# Nanobody design against Trafficking protein particle complex subunit 2-like protein

Arthropod target, possibly a single domain: MAACISIIAKNNSPLYIATADLDKEIELQYRVNASLDVVEEKCLQKQTPDSRDLYLGLLYATETYKIYGYVTNTKVKFIIIIDSSNTSFRENEVRTMFRNLHNLYSDAVCNPFYIPGEQLTSKNFDKNVRSIINGM

Starting nanobody, numbered sequentially: QVKLQESGGGLVQPGGSLRLSCASSVPISSLTFMGWYRQAPGKQRELVAGILRGGQILYADSVKGRFTISRDDAKNTVFLQMNSLTTEDTAVYYCNAFLLEGADLYEYWGQGTQVTVSS

Predicted structure:
């Protein structure tokens, strides 16, 4: 189970956030925002136009959380935060979560009524992202 | 490495005010993000306030309107002004900061300063 999933626009404005525990939301927002600096630095280090892997890997870890990153070709950033106590956690599971999230994001922004850059407020989108949080 | 030193804690009556300071061993302009956490007895450490990249400020709901985080780059210090204190604010307050070196983000903590709100 993930602690948090967030989607951040190219200009670093928030498009979406979901947390498993609402009491933790402010801290997880803080952690997401701290991780954006790492995302930008990793993107600057990736100057090969031929890069096929959108997954950035572990951005940083604390005693409580592991923060993972992913950037689309349009520079939209996905952040997934996993509780560090989950010792059975594997890289392939994080990659699968990002792939599923990317598919959900693509479906949501292909809706002709969606205005690019606006927050993702669809109830169906939120339900599907929370299924990823829960490991479904 | 980065050393953070809190000061300004103490005993105060309910309704009172305190100003916490966090001095940094490096210029705070070189730090990416700074914040204040607190830990009450028997509770987990929680974020109180943070200054994000670009100057955006976050507050925990329990302190909005009462606490103000600020920074003074010339004094190399981050502050937490705490007004309208209640017994629920009794905790050890910790300064927190991040330093980005290349693609590696390093997190630093101060040793904490005790704030006690009591009649």
């Amino acid at each position: 189970m993930a602690a948090c999933i967030s989607i951040i626009a190219k200009n670093n404005s928030p498009l979406y956030i979901a947390t498993a525990d609402l009491d933790k939301e402010i801290e997880l927002q803080y952690r997401v925002n701290a991780s954006l600096d790492v995302v930008e630095e990793k993107c600057l280090q990736k100057q090969t136009p031929d890069s096929r892997d959108l997954y950035l890997g572990l951005l940083y870890a604390t005693e409580t959380y592991k923060i993972y990153g992913y950037v689309t070709n349009t520079k939209v950033k996905f952040i997934i935060i996993i509780d560090s106590s989950n010792t059975s956690f594997r890289e392939n599971e994080v990659r699968t979560m990002f792939r599923n999230l990317h598919n959900l994001y693509s479906d949501a922004v292909c809706n002709p009524f969606y205005i690019p850059g606006e927050q993702l407020t669809s109830k169906n989108f939120d339900k599907n992202v929370r299924s990823i949080i829960n490991g479904m | 490495q980065v050393k953070l030193q809190e000061s300004g804690g103490g005993l105060v009556q309910p309704g009172g005010s305190l100003r916490l300071s966090c001095a940094s061993s490096v210029p705070i302009s070189s730090l990416t993000f700074m914040g204040w956490y607190r830990q009450a007895p028997g509770k987990q450490r929680e974020l109180v306030a943070g200054i994000l990249r670009g100057g955006q400020i976050l507050y925990a709901d329990s302190v909005k309107g009462r606490f103000t985080i600020s920074r003074d780059d010339a004094k190399n210090t981050v502050f937490l002004q705490m007004n309208s204190l209640t017994t629920e604010d009794t905790a050890v307050y910790y300064c927190n900061a991040f330093l980005l070196e290349g693609a590696d983000l390093y997190e630093y903590w101060g040793q904490g300063t005790q704030v006690t709100v009591s009649s």

All structures and outcomes here are computed predictions, not measurements.

## 1. Tyr59Phe + Asn96Ser + Leu100Ile + Leu105Ile

Problem: Binder Tyr59 grazes target Ile26, and Asn96 hydrogen-bonds to target Tyr30. In CDR3, Leu100 contacts target Asp37 and Val38, and Leu105 target Ala34, Val38 and Tyr60. How do these conservative substitutions compare with the starting design, our initial reference?

Solution: The variant ranks far worse. It has no reliable pose, and no single substitution can be blamed.

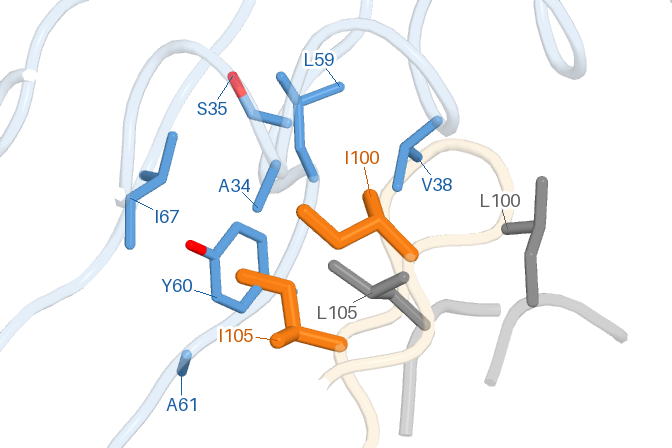
Leu100Ile and Leu105Ile overlaid on the reference pose near target Ala34, Val38 and Tyr60, with old side chains gray, new ones orange and target residues blue. Only one of the repeated predictions is pictured each time, with dashes for its possible hydrogen bonds; only those that persist from model to model count as bonds in the text.

## 2. Thr32Ile + Leu58Gly + Tyr59Phe + Leu105Ile

Problem: Binder Thr32 touches target Asp37, and Leu58 lies against target Gln29 and Tyr30. What happens when both change alongside Tyr59 and Leu105?

Solution: A large destabilization is predicted, with docking uncertain. Glycine removes a packing side chain, though the other substitutions may contribute.

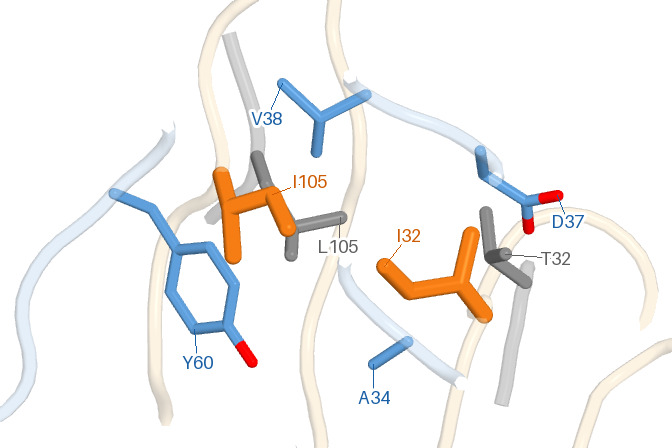
Leu105Ile and Thr32Ile near target Ala34, Asp37, Val38 and Tyr60.

## 3. Arg53Tyr

Problem: Arg53 in binder CDR2 forms salt bridges with target Asp37 and Glu40. How much does its charge matter?

Solution: The ranking is essentially unchanged, so the reference stays. Tyrosine packs against and hydrogen-bonds to target Asn12, perhaps offsetting the lost salt bridges.

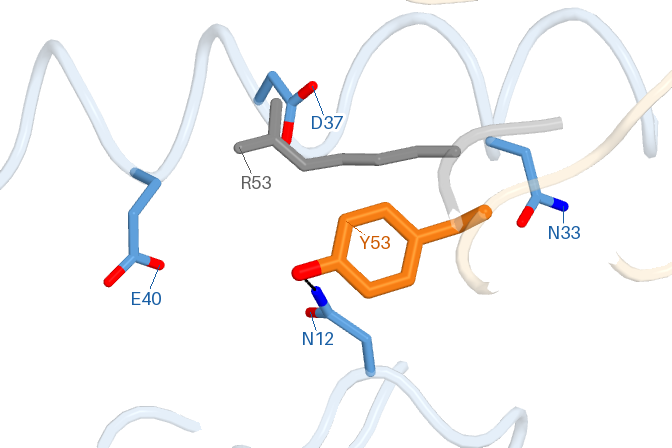
Arg53Tyr with target Asn12, Asp37 and Glu40.

## 4. Phe33Tyr + Leu58Tyr + Leu100Phe + Glu107Thr

Problem: Binder Phe33 rests on target Asn33 and Ala34, while Glu107 forms a salt bridge with target Arg31. What follows from changing these and making both Leu58 and Leu100 aromatic?

Solution: This variant ranks much worse and cannot be placed confidently. Crowding or the lost charge pair could be responsible.

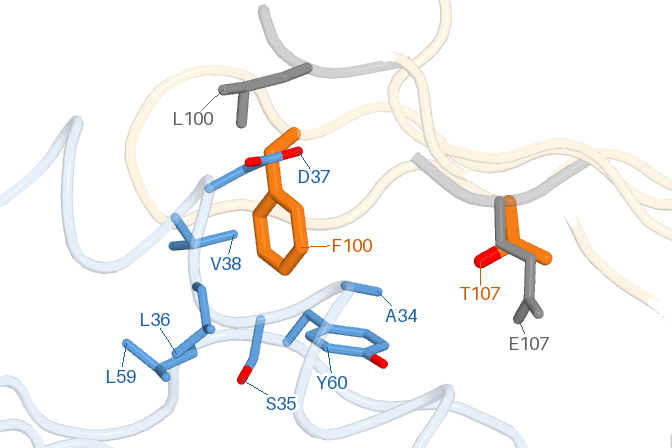
Leu100Phe and Glu107Thr overlaid on the reference pose near target Asp37, Val38 and Tyr60.

## 5. Leu105Arg

Problem: Binder Leu105 covers target Ala34, Val38 and Tyr60. How does arginine fare there?

Solution: This substitution alone is predicted to destabilize the complex greatly. No dependable pose emerges, probably because this hydrophobic patch accommodates a charge poorly.

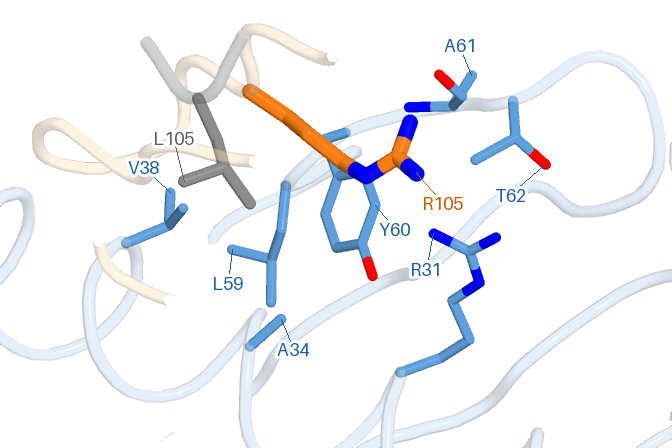
Leu105Arg overlaid on the reference pose near target Ala34, Val38 and Tyr60.

## 6. Gly35Ile + Arg53His

Problem: Binder Gly35 just reaches target Tyr30, and Arg53 pairs with target Asp37 and Glu40. What do isoleucine and histidine do here?

Solution: The pair ranks far worse, leaving the pose unresolved. Since position 53 tolerates tyrosine, crowding at 35 is the likelier cause, though it is not tested alone.

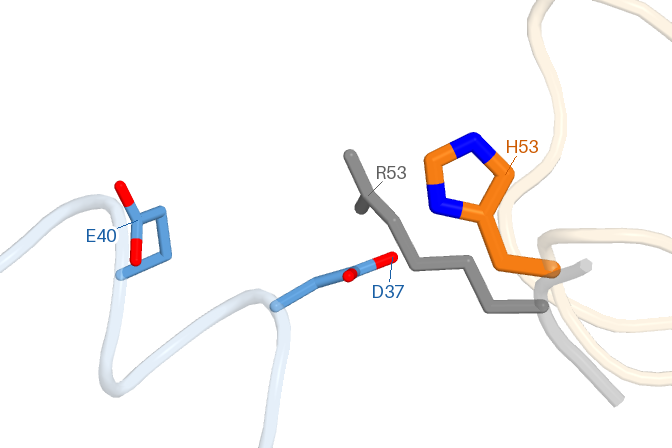
Arg53His with target Asp37 and Glu40.

## 7. Leu52Asn

Problem: Leu52 in binder CDR2 sits against target Tyr30 and Asn33. How does a polar residue of similar size compare?

Solution: It ranks worse. Asparagine makes no lasting contact, and binder Arg53 stops packing against target Asp37. Leucine's nonpolar surface probably helps seat the loop.

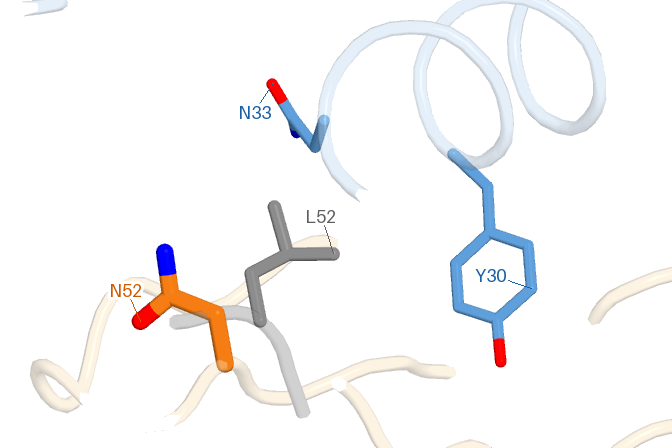
Leu52Asn with target Tyr30 and Asn33.

## 8. Tyr59Trp

Problem: Tyr59 in binder CDR2 only brushes target Ile26. What does a larger ring do?

Solution: Tryptophan is predicted to stabilize the complex, and this variant becomes the reference. The ring still only brushes Ile26, but binder Met34 gains a backbone hydrogen bond to target Tyr30, suggesting an indirect effect.

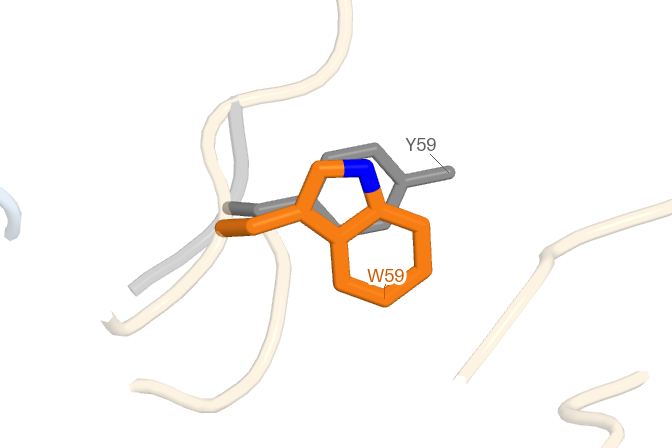
Tyr59Trp, with no target residue close enough to draw.

## 9. Phe33Val + Glu101Asp

Problem: Binder Phe33 now contacts target Tyr30, Asn33 and Ala34, while Glu101 has no persistent partner. What happens when both shrink?

Solution: The variant ranks better and becomes the reference. Valine keeps the same partners, and Asp101 remains unengaged. Binder Asn96 gains packing against target Tyr30, while the Met34 bond disappears. A smaller residue 33 may allow closer seating, but the pair shares the credit.

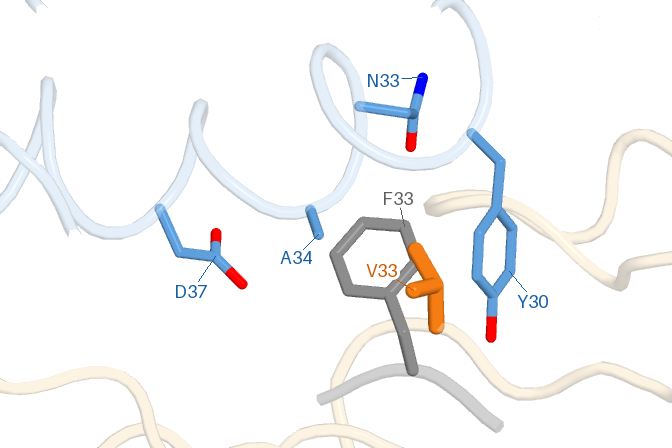
Phe33Val with target Tyr30, Asn33 and Ala34.

## 10. Ile28Thr

Problem: Ile28 in binder CDR1 has no regular target contact. Does its polarity matter?

Solution: The ranking holds level, and Ile28 stays. Threonine likewise makes no lasting contact, consistent with a position outside the interface.

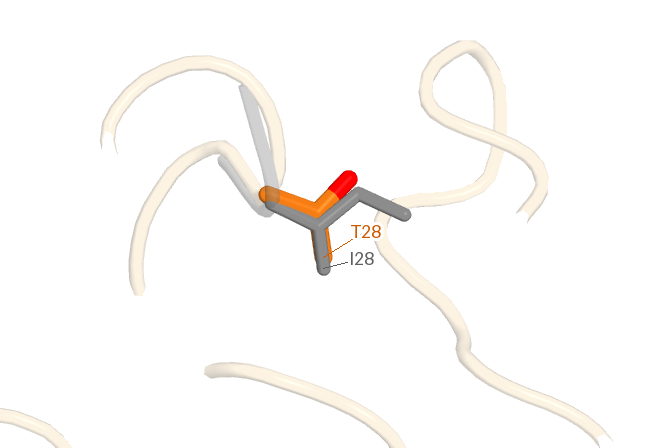
Ile28Thr, with no target residue close enough to draw.

## 11. Leu31Tyr + Thr32Ser + Gln56Ser + Ala103Ile

Problem: Binder Thr32 touches target Asp37, and Ala103 touches target Glu41. Leu31 and Gln56 lack steady partners. How does this combination fare?

Solution: It is predicted to stabilize the complex, and all four substitutions enter the reference. Ser32 adds a hydrogen bond to target Asp37, and Ile103 reaches target Lys42 as well as Glu41. Tyr31 and Ser56 remain unengaged. Either new contact might help, but no substitution is isolated.

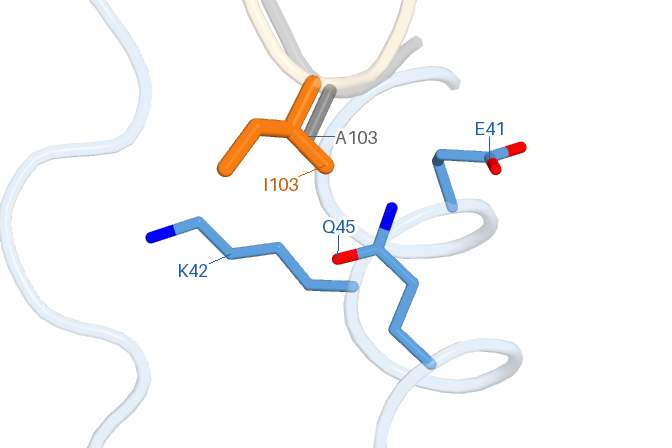
Ala103Ile with target Glu41, Lys42 and Gln45.

## 12. Leu58Tyr + Gly102Arg

Problem: Binder Leu58 now lies against target Ile26, Gln29 and Tyr30, while Gly102 skims target Glu41. What do larger side chains bring?

Solution: The variant ranks far worse. Tyr58 hydrogen-bonds to target Asn33 but loses Tyr30, and Arg102 only grazes target Glu41 and Gln45. Binder Leu52 also loses Tyr30, and Arg53 loses a backbone hydrogen bond to Asn33. Tyrosine may displace CDR2, although arginine could contribute.

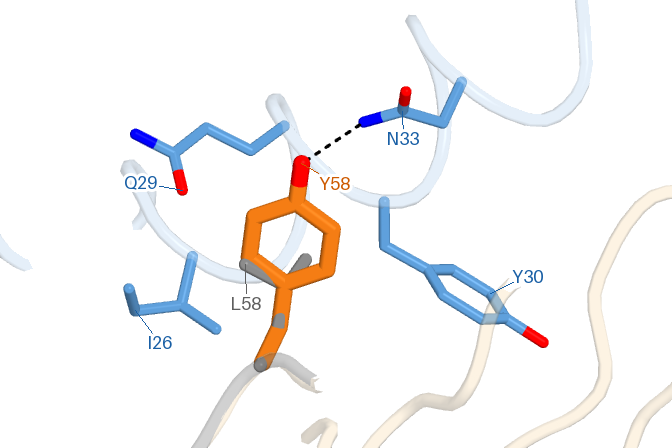
Leu58Tyr with target Ile26, Gln29, Tyr30 and Asn33.

## 13. Trp59Tyr + Ile103Thr

Problem: Binder Trp59 skims target Ile26, and Ile103 contacts target Glu41 and Lys42. What if tyrosine returns and position 103 becomes polar?

Solution: The ranking is about the same, so the reference stands. Both positions keep their partners. Tryptophan's earlier advantage may depend on context, or the substitutions may offset each other.

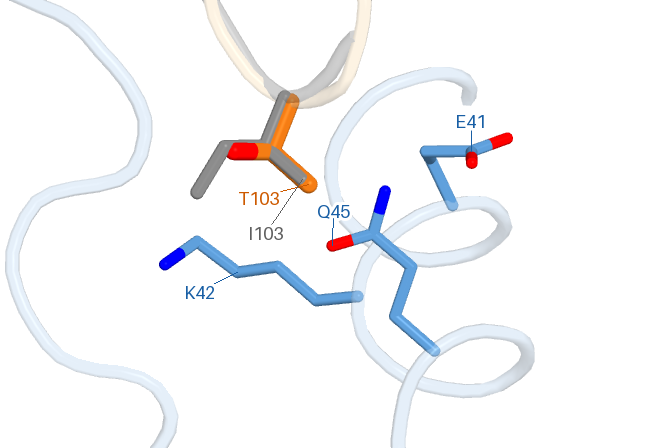
Ile103Thr with target Glu41, Lys42 and Gln45.

## 14. Gly102Ala

Problem: Gly102 in binder CDR3 lightly touches target Glu41. What does a methyl group change?

Solution: Predicted stability is similar, and glycine stays. Alanine's contact is equally marginal, so it probably adds little.

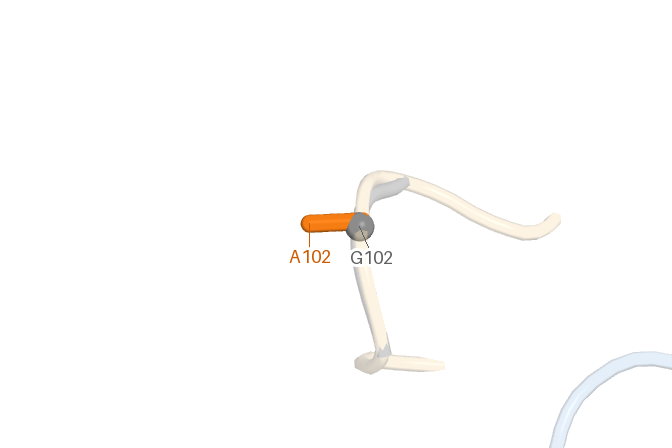
Gly102Ala, with no target residue close enough to draw.

## 15. Gly102Pro

Problem: How does rigid proline compare with the same glycine beside target Glu41?

Solution: It ranks neither better nor worse, and the reference remains. Proline has no steady contact, and binder Ile103 loses target Lys42. Neither that contact nor glycine's flexibility appears essential.

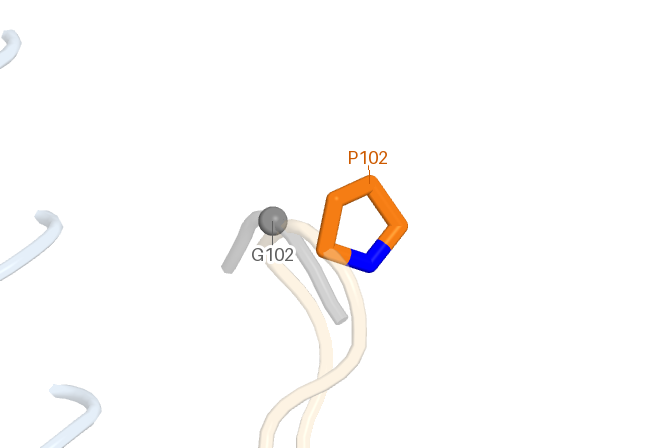
Gly102Pro, with no target residue close enough to draw.

## 16. Val33Thr + Gly35Tyr + Leu52Arg + Asn96Asp

Problem: All four binder residues meet target Tyr30: Val33 and Leu52 by packing, Gly35 through a backbone hydrogen bond, and Asn96 by both packing and hydrogen bonding. What happens when they change together?

Solution: The substitutions are predicted to destabilize the complex severely, and none is kept. No trustworthy pose remains. Bulk and charge around the target ring are plausible causes, but cannot be separated.

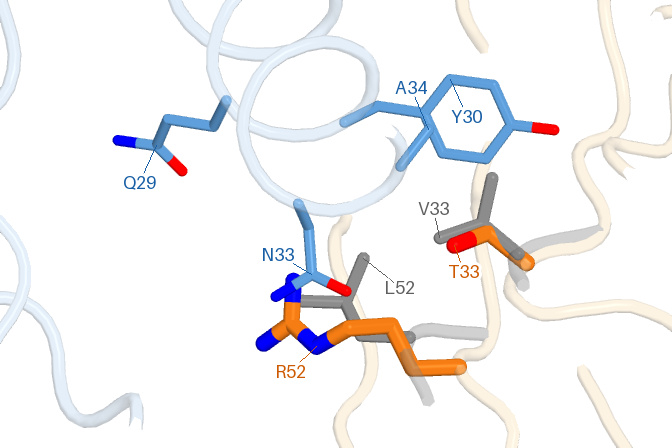
Leu52Arg and Val33Thr overlaid on the reference pose near target Tyr30, Asn33 and Ala34.

## The resulting design

Variant 11 is the best overall, ranking far better than the start with a confidently predicted interface. It carries Leu31Tyr + Thr32Ser + Phe33Val + Gln56Ser + Tyr59Trp + Glu101Asp + Ala103Ile.

Final sequence: QVKLQESGGGLVQPGGSLRLSCASSVPISSYSVMGWYRQAPGKQRELVAGILRGGSILWADSVKGRFTISRDDAKNTVFLQMNSLTTEDTAVYYCNAFLLDGIDLYEYWGQGTQVTVSS

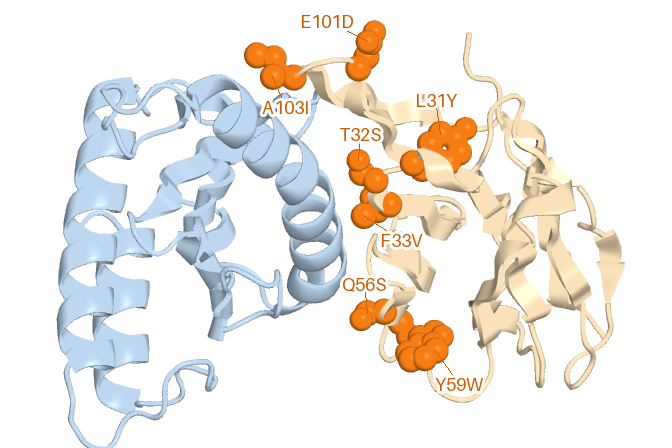
The final complex, with the target pale blue, the binder pale orange and side chains that differ from the start as orange spheres.

## What this target wants

The predictions favor close, largely nonpolar packing along the target's helical face. Around target Tyr30, the best binder places aliphatic Val33, Leu47, Leu52 and Leu58, aromatic Tyr37 and Phe98, and hydrogen-bonding Gly35 and Asn96. Binder Leu100 and Leu105 cover target Val38, with Leu105 and Phe98 also meeting Ala34 and Tyr60.

Polar contacts flank this core. Binder Ser32 and Arg53 engage target Asp37, Glu107 pairs with target Arg31, and framework Tyr37 and Gln44 hydrogen-bond to target Glu27 and Lys24, respectively. The binder tolerates tyrosine at 53, threonine at 28, and alanine or proline at 102.

The clearest predicted penalties come from arginine at binder position 105 and asparagine at 52. Bulk at 35 and tyrosine at 58 also look best avoided, although both are tested only alongside other substitutions.